# Tuning a nanobody against a DUF6504 protein

The target, a DUF6504 domain-containing protein from a Bacillota bacterium (possibly just one domain of it): MVEKIDEPVDVMAAFFGGRLVPRLFKWHGRRYAVKEVTSMWTDLEGQFRRYFYAVTTDAPNLYELVFSTKDLRWLLIKIYFD

The starting binder, a 126-residue nanobody: EVQLQASGGGLVQAGGSLRLSCAASGRTAHIIILAWFRQAPGKEREFVTAINFIRDRTSYTDSVKGRFTISRDNAKNTVYLEMNSLKPEDTAVYYCATVRNGLNVNIYDESDYDYWGQGTQVTVSS

Structure prediction before any mutation:
Amino acid sequence: MVEKIDEPVDVMAAFFGGRLVPRLFKWHGRRYAVKEVTSMWTDLEGQFRRYFYAVTTDAPNLYELVFSTKDLRWLLIKIYFD
Amino acid sequence: EVQLQASGGGLVQAGGSLRLSCAASGRTAHIIILAWFRQAPGKEREFVTAINFIRDRTSYTDSVKGRFTISRDNAKNTVYLEMNSLKPEDTAVYYCATVRNGLNVNIYDESDYDYWGQGTQVTVSS
């Protein structure tokens, strides 16, 4: 199952090995520690690159995050459920 | 982790159709890529098609394009392979497989896949 969220989130991210990597995100007052990035890709929105991440946490769900270079903001765009 | 069960094989005449199913259980929310491979007698196992659950992208080997369609049913954690206009050359054991992690995956390379279902036999008679 997939739920479309499309909501702003706060993300603590690091530059590691020349890549931007999300480490933790905060959504609806809860903190979600990123355990593993299992997919990464990019696209262009106009002239601005967006960076997509599929991440796992303590929860059994998969979270899809995007970082926009246009406004330097993060969104949680989808949650994947069993 | 993830368990896969392929089914739906059988005997069909050339020009016929079959639908294969790959049922997934376990940690199914973490599936990124699911693929079908096939192995004909005396040949190496070869890539047929794959679906990326996150990107909603599909890929097909050239010999099945336009005849085969991969799809999924999110409610049942099942991936389907619709096979139309079947040819004797499509005779093989068909396997479904998935990866533990979707980073740096060559979708065409069977060695990149971590979880495999048992195969299902498809036989196309002339």

The site centered on the target's strand from Glu36 to Trp41, extending to Thr56, the stretch from Pro60 to Glu64, and the chain's end from Lys78 to Asp82. The binder's CDR3 loop ran along that strand, CDR2 sat against Trp41 and Tyr80, and CDR1 reached Pro60 and Asp82. Nanobody numbering here is sequential along the chain.

All structures, and all verdicts on whether binding rose, fell or held, came from computation rather than experiment. Each round edited the best design so far, the incumbent. Swapped residues belong to the binder, and their contact partners to the target.

## Round 1: p.Asn52Asp

Asn52, in CDR2, had no steady contact with the target. The calculation disfavored making it aspartate. Asp52 found no partner either, so the contacts did not explain the result, and the starting design stayed in place.

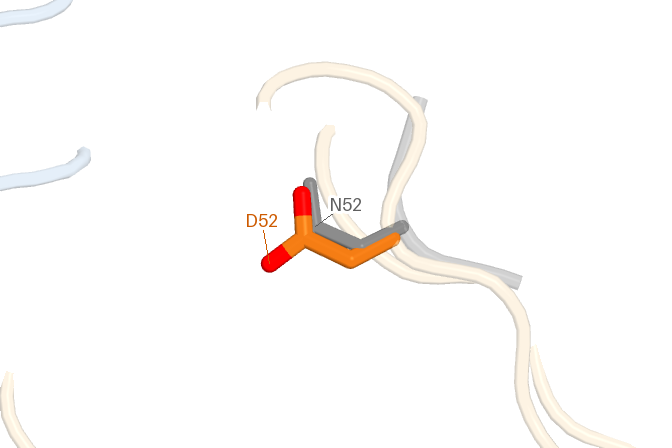
p.Asn52Asp with the old side chain gray and the new one orange; target residues, blue in these close-ups, are too distant to appear here. These views use one predicted model apiece and draw its polar contacts as dashes; the discussion ignores those that don't recur across predictions.

## Round 2: p.Arg55Thr

Arg55, also in CDR2, lay against the target's Trp41. Threonine was expected to hurt badly, and no reliable binding pose emerged. Arginine can rest its long chain and flat, charged tip on an aromatic ring, which short threonine probably could not imitate.

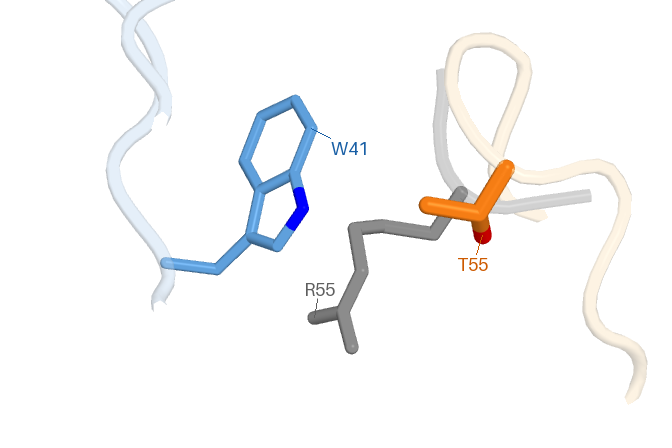
p.Arg55Thr near target Trp41, overlaid on the earlier pose.

## Round 3: p.Ile54Val/p.Asp56Glu

In CDR2, Ile54 touched Trp41, Leu62 and Tyr80, while Asp56 had no lasting partner. The pair of swaps was favored by the calculation and became the incumbent.

Val54 gave up Leu62 but kept both aromatic neighbors. Glu56 formed a salt bridge with Lys78, plausibly because its extra carbon brought the charge within reach. This round alone could not divide the credit.

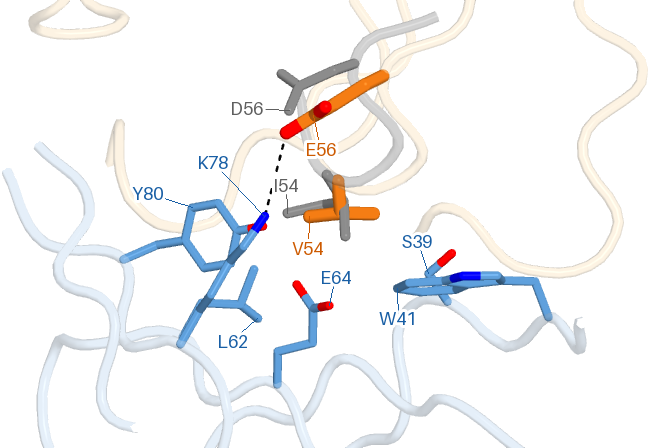
p.Ile54Val/p.Asp56Glu with target Trp41, Leu62, Lys78 and Tyr80.

## Round 4: p.Asn52Asp

The swap from round 1 returned, now alongside Val54 and Glu56, with Asn52 still making no steady target contact. This time it was expected to help, and it was carried forward.

Asp52 itself remained without a partner, but the binder's Arg55 gained a hydrogen bond to the backbone of Met40. The aspartate may have helped position that arginine in the altered loop. The same swap had thus earned opposite verdicts in two backgrounds.

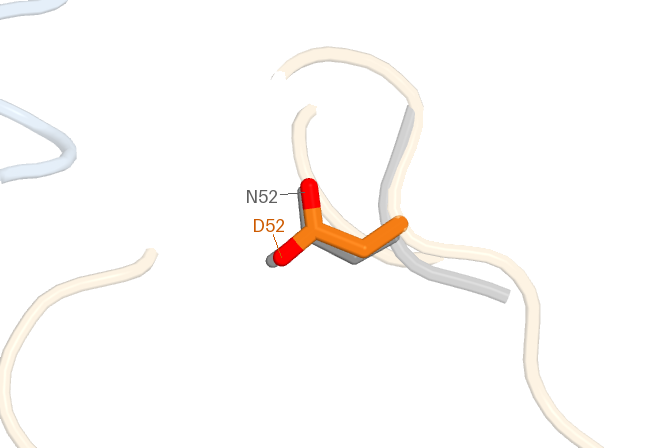
p.Asn52Asp, with no target residue near enough to draw.

## Round 5: p.Arg55Tyr

Arg55 now both leaned on Trp41 and bonded to the Met40 backbone. The calculation strongly disfavored tyrosine and could not place the binder with confidence. An aromatic ring might seem a good companion for tryptophan, but it probably lacked the flexibility and charged tip that arginine used here.

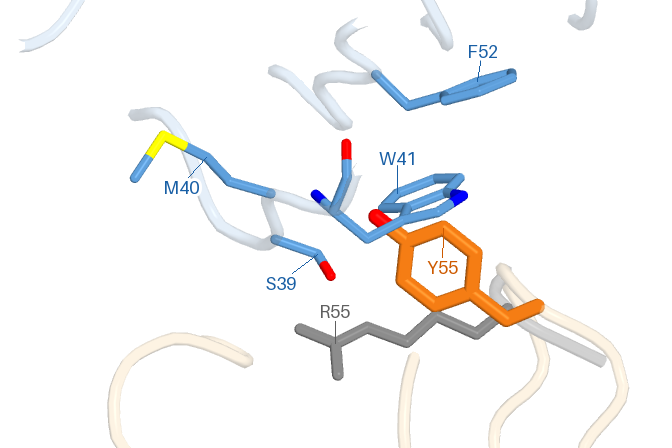
p.Arg55Tyr near target Met40 and Trp41, overlaid on the earlier pose.

## Round 6: p.Asp112Ser

Asp112, in CDR3, made no consistent contact with the target. Serine was expected to make little difference. It too stayed clear of the interface, suggesting that this charge mattered little, and the incumbent kept its aspartate.

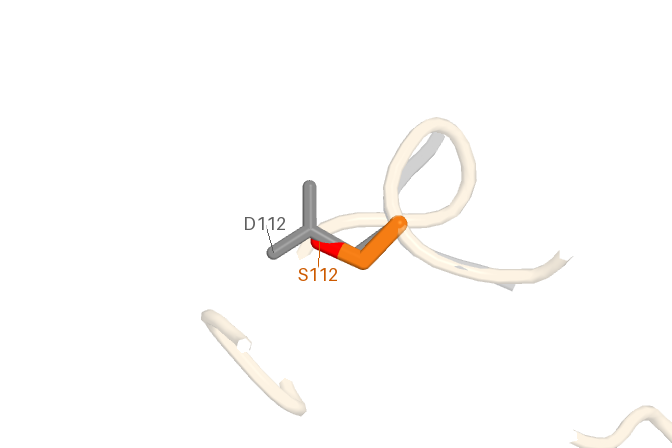
p.Asp112Ser, with no target residue close enough to show.

## Round 7: p.Arg55Ile

This swap put a branched hydrocarbon in place of the arginine that met Met40 and Trp41. It was expected to hurt considerably.

The binder adopted a different pose, with Ile55 nestled against Trp41, Ala54, Leu62 and Tyr80. Those extra neighbors apparently did not make up for losing the original arrangement, including a hydrogen bond that isoleucine's side chain cannot make.

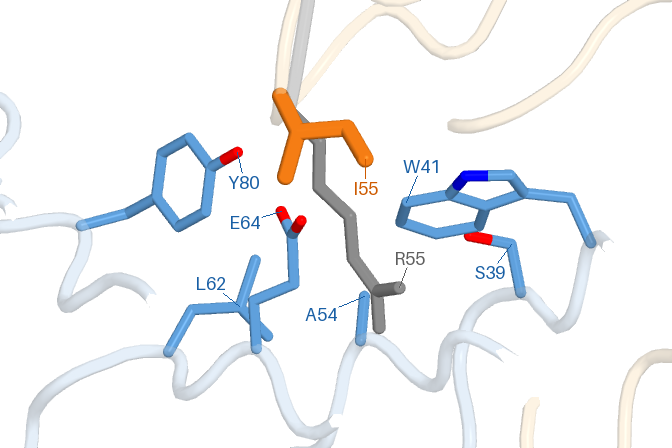
p.Arg55Ile with target Trp41, Ala54, Leu62 and Tyr80, the old binder overlaid on the new pose.

## Round 8: p.Ala29Pro/p.Phe53Tyr

Ala29, in CDR1, sat against Phe81 and Asp82 and hydrogen-bonded to Asp82 through its backbone. Phe53, in CDR2, only grazed Tyr80. Together the swaps were heavily disfavored, leaving no trustworthy pose.

Proline has no backbone NH to donate, which made it the likelier culprit, although the new hydroxyl at position 53 was never tested separately.

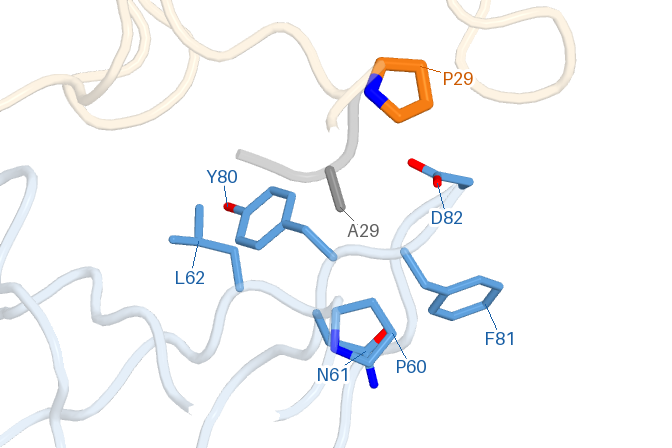
p.Ala29Pro near target Phe81 and Asp82, overlaid on the earlier pose.

## Round 9: p.Thr28Tyr/p.Ala29Asn

Both CDR1 residues held Asp82: Thr28 through backbone and side chain, Ala29 through its backbone while also touching Phe81. The calculation came down firmly against the pair and gave no dependable pose. Larger side chains may have crowded this close approach to the target's C-terminus, though either swap could have been responsible.

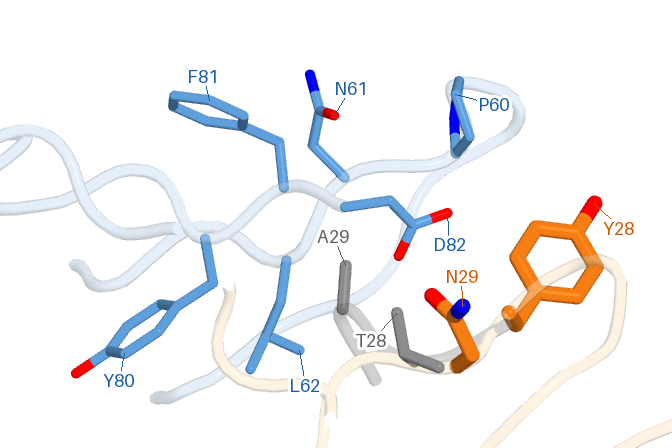
p.Thr28Tyr/p.Ala29Asn near target Phe81 and Asp82, overlaid on the earlier pose.

## Round 10: p.Val54Ile

Val54 rested on Trp41 and Tyr80, and this swap restored the original isoleucine. It was expected to hurt a great deal.

Ile54 touched the same two rings, but the binder's Ile32 lost its contact with Ser39. Perhaps one extra carbon nudged the neighboring loop away. Here the valine was isolated as valuable, at least with Asp52 and Glu56 present.

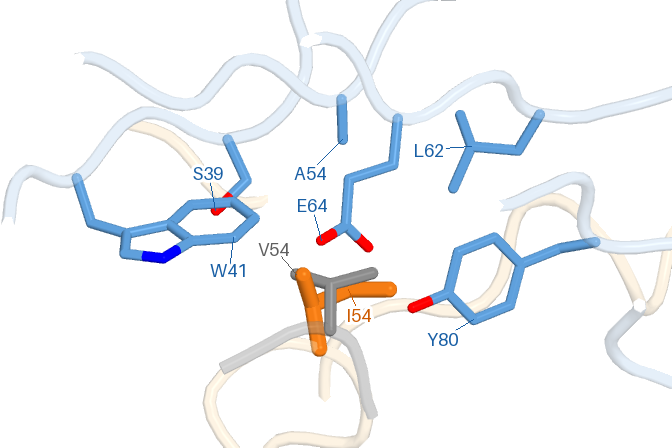
p.Val54Ile with target Ser39, Trp41 and Tyr80.

## Round 11: p.Arg55Asn

Asparagine offered a small polar substitute for the arginine on Met40 and Trp41. It was sharply disfavored, and the complex could not be modelled convincingly. Asparagine can donate hydrogen bonds, so arginine's length, its charge or both probably mattered too.

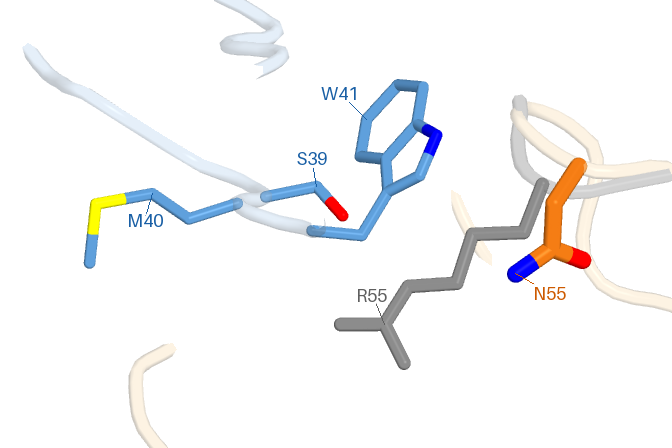
p.Arg55Asn near target Met40 and Trp41, overlaid on the earlier pose.

## Round 12: p.Gly26Asn/p.Leu103Arg

Gly26, in CDR1, brushed Asp82. Leu103, in CDR3, lay along Val37 to Met40 and shared a backbone hydrogen bond with Thr38. The combination was expected to do serious harm, and its pose was uncertain.

Arginine may have fitted poorly along the strand, or CDR1 may have needed glycine's backbone freedom. The two effects could not be separated.

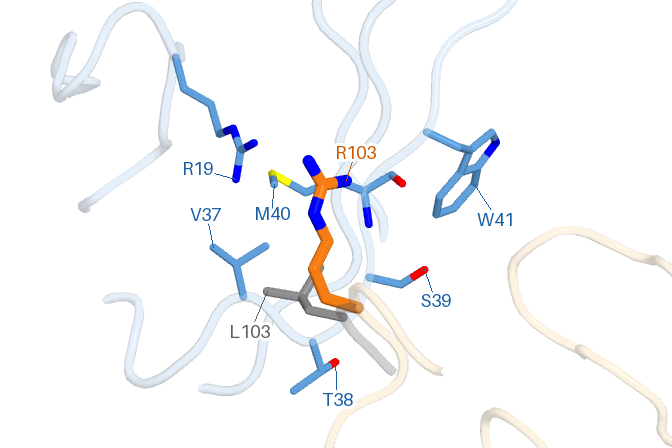
p.Leu103Arg near target Arg19 and Val37 to Trp41, overlaid on the earlier pose.

## Round 13: p.Arg100Asn

Arg100, in CDR3, formed a salt bridge with Glu36. The calculation favored asparagine, and this variant took over as the incumbent.

Asn100 only skimmed Thr38. The salt bridge was gone, as were the binder's Thr28 side-chain bond to Asp82 and its Leu103 backbone bond to Thr38. The contacts therefore did not account for the gain, but they showed that this salt bridge was dispensable in the model.

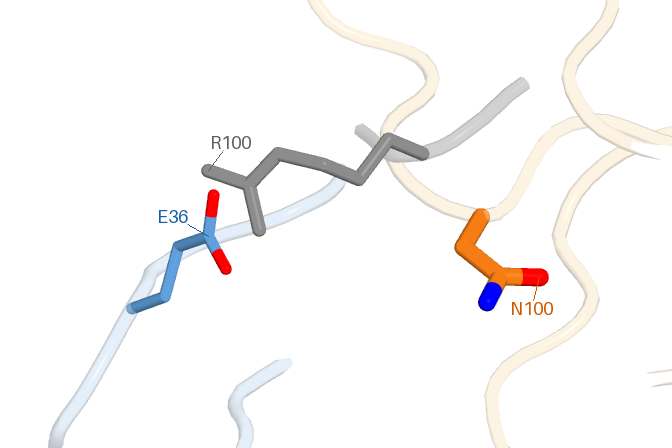
p.Arg100Asn with target Glu36.

## Round 14: p.Leu103Asn

Leu103 now covered Thr38, Ser39 and Met40. With asparagine, predicted binding was about unchanged, so leucine stayed.

Asn103 hydrogen-bonded to the backbone of Val37 and Met40. The two side chains are similar in size, and polar bonds to the strand seemed a fair exchange for hydrophobic packing.

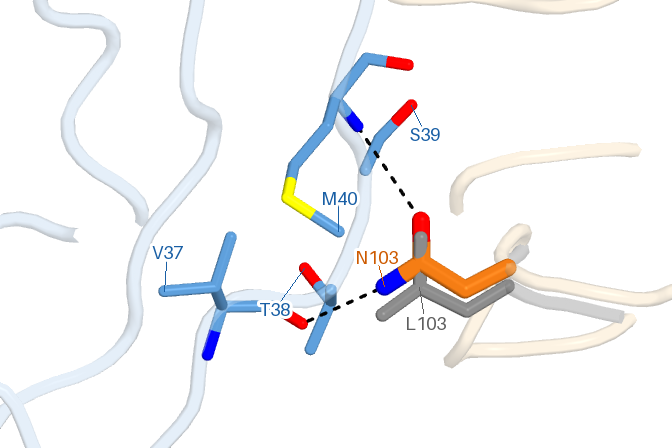
p.Leu103Asn with target Val37, Thr38, Ser39 and Met40.

## Round 15: p.Arg27Ser

In the incumbent, CDR1's Arg27 lay on Pro60 and formed a salt bridge with Asp82. Serine was expected to hurt severely, and no clear pose was found. Short and uncharged, it could presumably do neither job. Unlike Arg100, this arginine appeared to be needed.

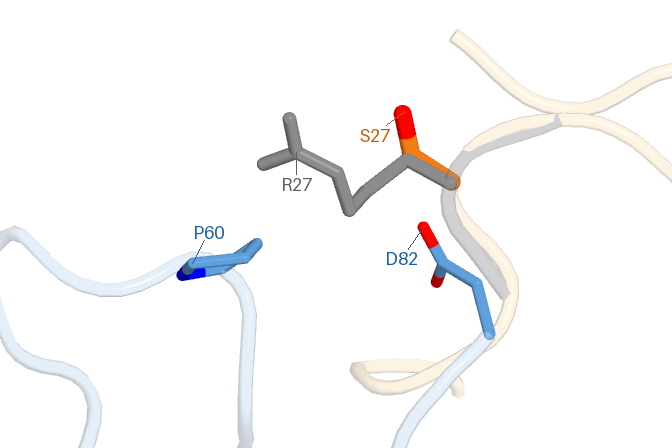
p.Arg27Ser near target Pro60 and Asp82, overlaid on the earlier pose.

## Round 16: p.Gly26Ile/p.Leu103Pro

Gly26 still had only a glancing contact with Asp82, and Leu103 lay over Thr38 to Met40. The calculation strongly disfavored this pairing and settled on no reliable pose.

Proline could have distorted CDR3 where it followed the strand, while isoleucine could have strained CDR1. As in round 12, both positions changed, so neither could be blamed alone.

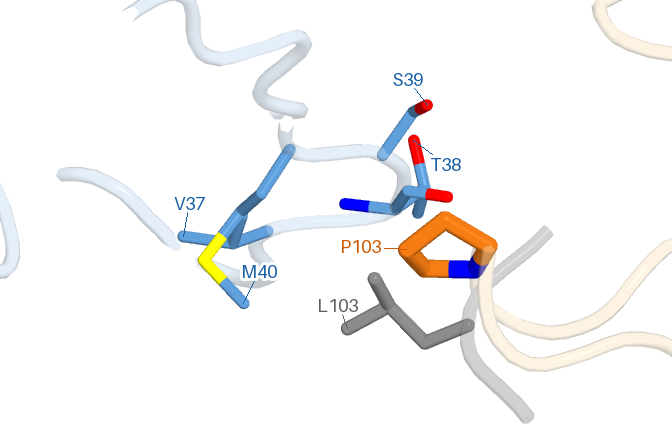
p.Leu103Pro near target Val37 to Met40, overlaid on the earlier pose.

## Round 17: p.Asn101Tyr

Asn101, in CDR3, hydrogen-bonded to Glu36 and pressed against Thr38. A large penalty was expected from tyrosine.

Tyr101 still touched both residues, but the hydrogen bond disappeared. Covering a carboxylate without bonding to it is often costly, and the compact amide probably suited this spot much better.

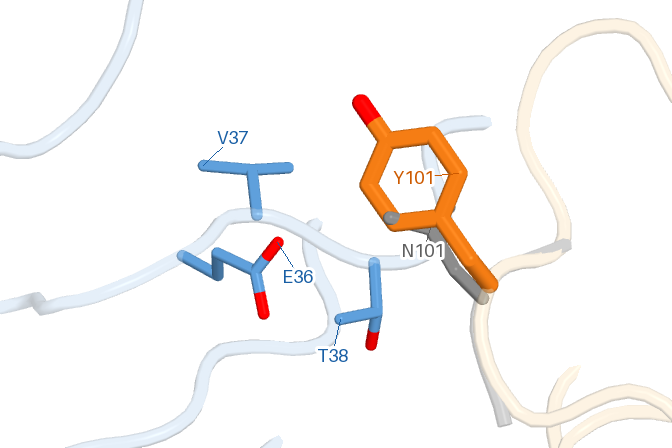
p.Asn101Tyr with target Glu36, Val37 and Thr38.

## Round 18: p.Val54Gly/p.Gly102Lys

Val54 sat on Trp41 and Tyr80, while CDR3's Gly102 made a backbone-to-backbone hydrogen bond with Thr38. The two swaps were expected to hurt greatly, and the binder could not be placed reliably.

Glycine would leave a gap beside the aromatic rings, and lysine would add bulk where the backbones met. Either could have been enough.

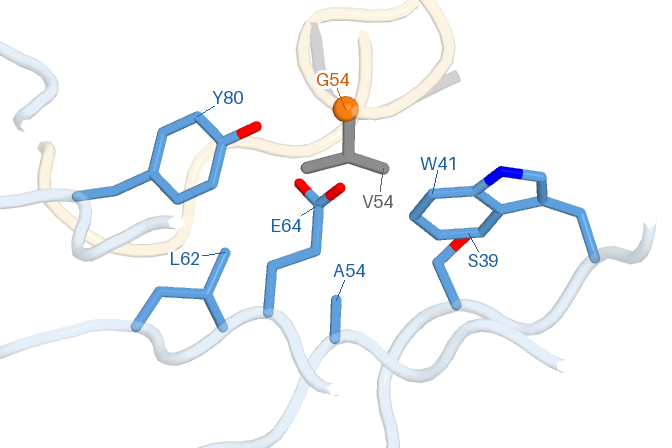
p.Val54Gly near target Trp41 and Tyr80, overlaid on the earlier pose.

## Round 19: p.Leu103Phe

Here Leu103, lying across Thr38, Ser39 and Met40, alone was exchanged for an aromatic residue. Phenylalanine was heavily disfavored, with no convincing pose. Since asparagine had been tolerated, size and shape probably mattered more at this position than hydrophobicity.

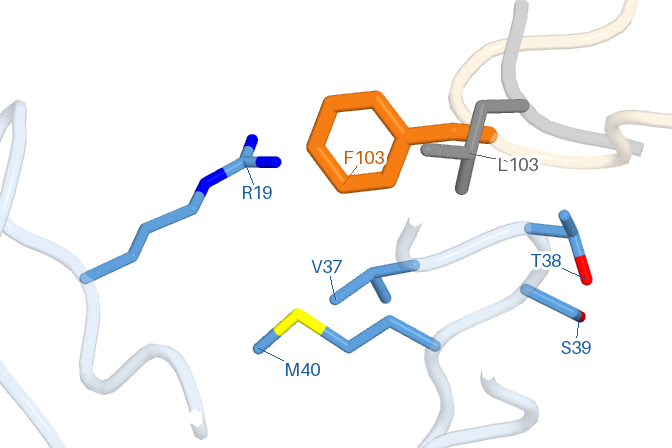
p.Leu103Phe with target Arg19 and Val37 to Met40.

## The resulting design

The best design overall was the incumbent from round 13: EVQLQASGGGLVQAGGSLRLSCAASGRTAHIIILAWFRQAPGKEREFVTAIDFVRERTSYTDSVKGRFTISRDNAKNTVYLEMNSLKPEDTAVYYCATVNNGLNVNIYDESDYDYWGQGTQVTVSS

It carried p.Asn52Asp/p.Ile54Val/p.Asp56Glu/p.Arg100Asn, and its predicted binding was far better than that of the start. Its confidently modelled interface involved all three CDRs, plus a hydrogen bond from framework Asn77 to the backbone of the target's Met1.

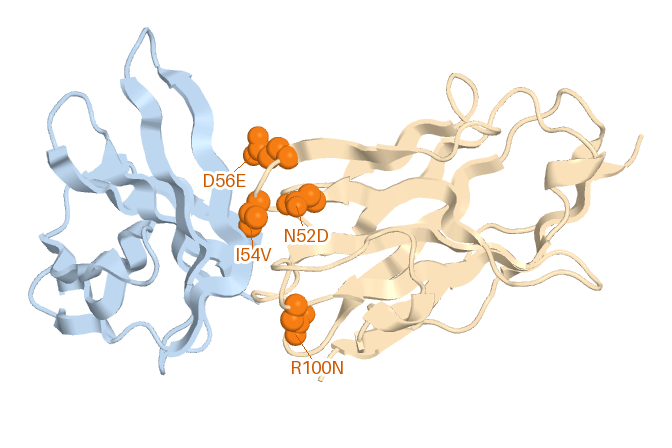
The whole final complex, with the target pale blue, the binder pale orange and the changed side chains as orange spheres.

## What this target wants

Around the target's Trp41 and Tyr80, the predictions favored arginine at binder position 55, lying on the tryptophan and bonding to the Met40 backbone. None of four replacements came close. Beside it they favored a compact valine at 54, with Glu56 reaching Lys78. Asp52 helped only once those two were present.

Along the target's strand from Glu36 to Met40, they favored a close-fitting CDR3: Asn101 bonding to Glu36, Gly102 pairing with the Thr38 backbone, and a medium-sized leucine or asparagine at 103. Asparagine was preferred to arginine at 100, despite the lost salt bridge.

At the target's Pro60 and Asp82, they favored keeping the binder's Arg27. Small Thr28 and Ala29 offered backbone bonds to Asp82, though they were only changed in double swaps. The binder's His30, bonding to the Pro60 and Asn61 backbone, and Ile32, lying on Thr38 and Ser39, went untested.

The predictions argued against replacing Arg27 or Arg55, enlarging Val54, or placing aromatic rings at 101 or 103. Less certainly, they warned against proline at 29 or 103 and against giving up the glycines at 26 and 102.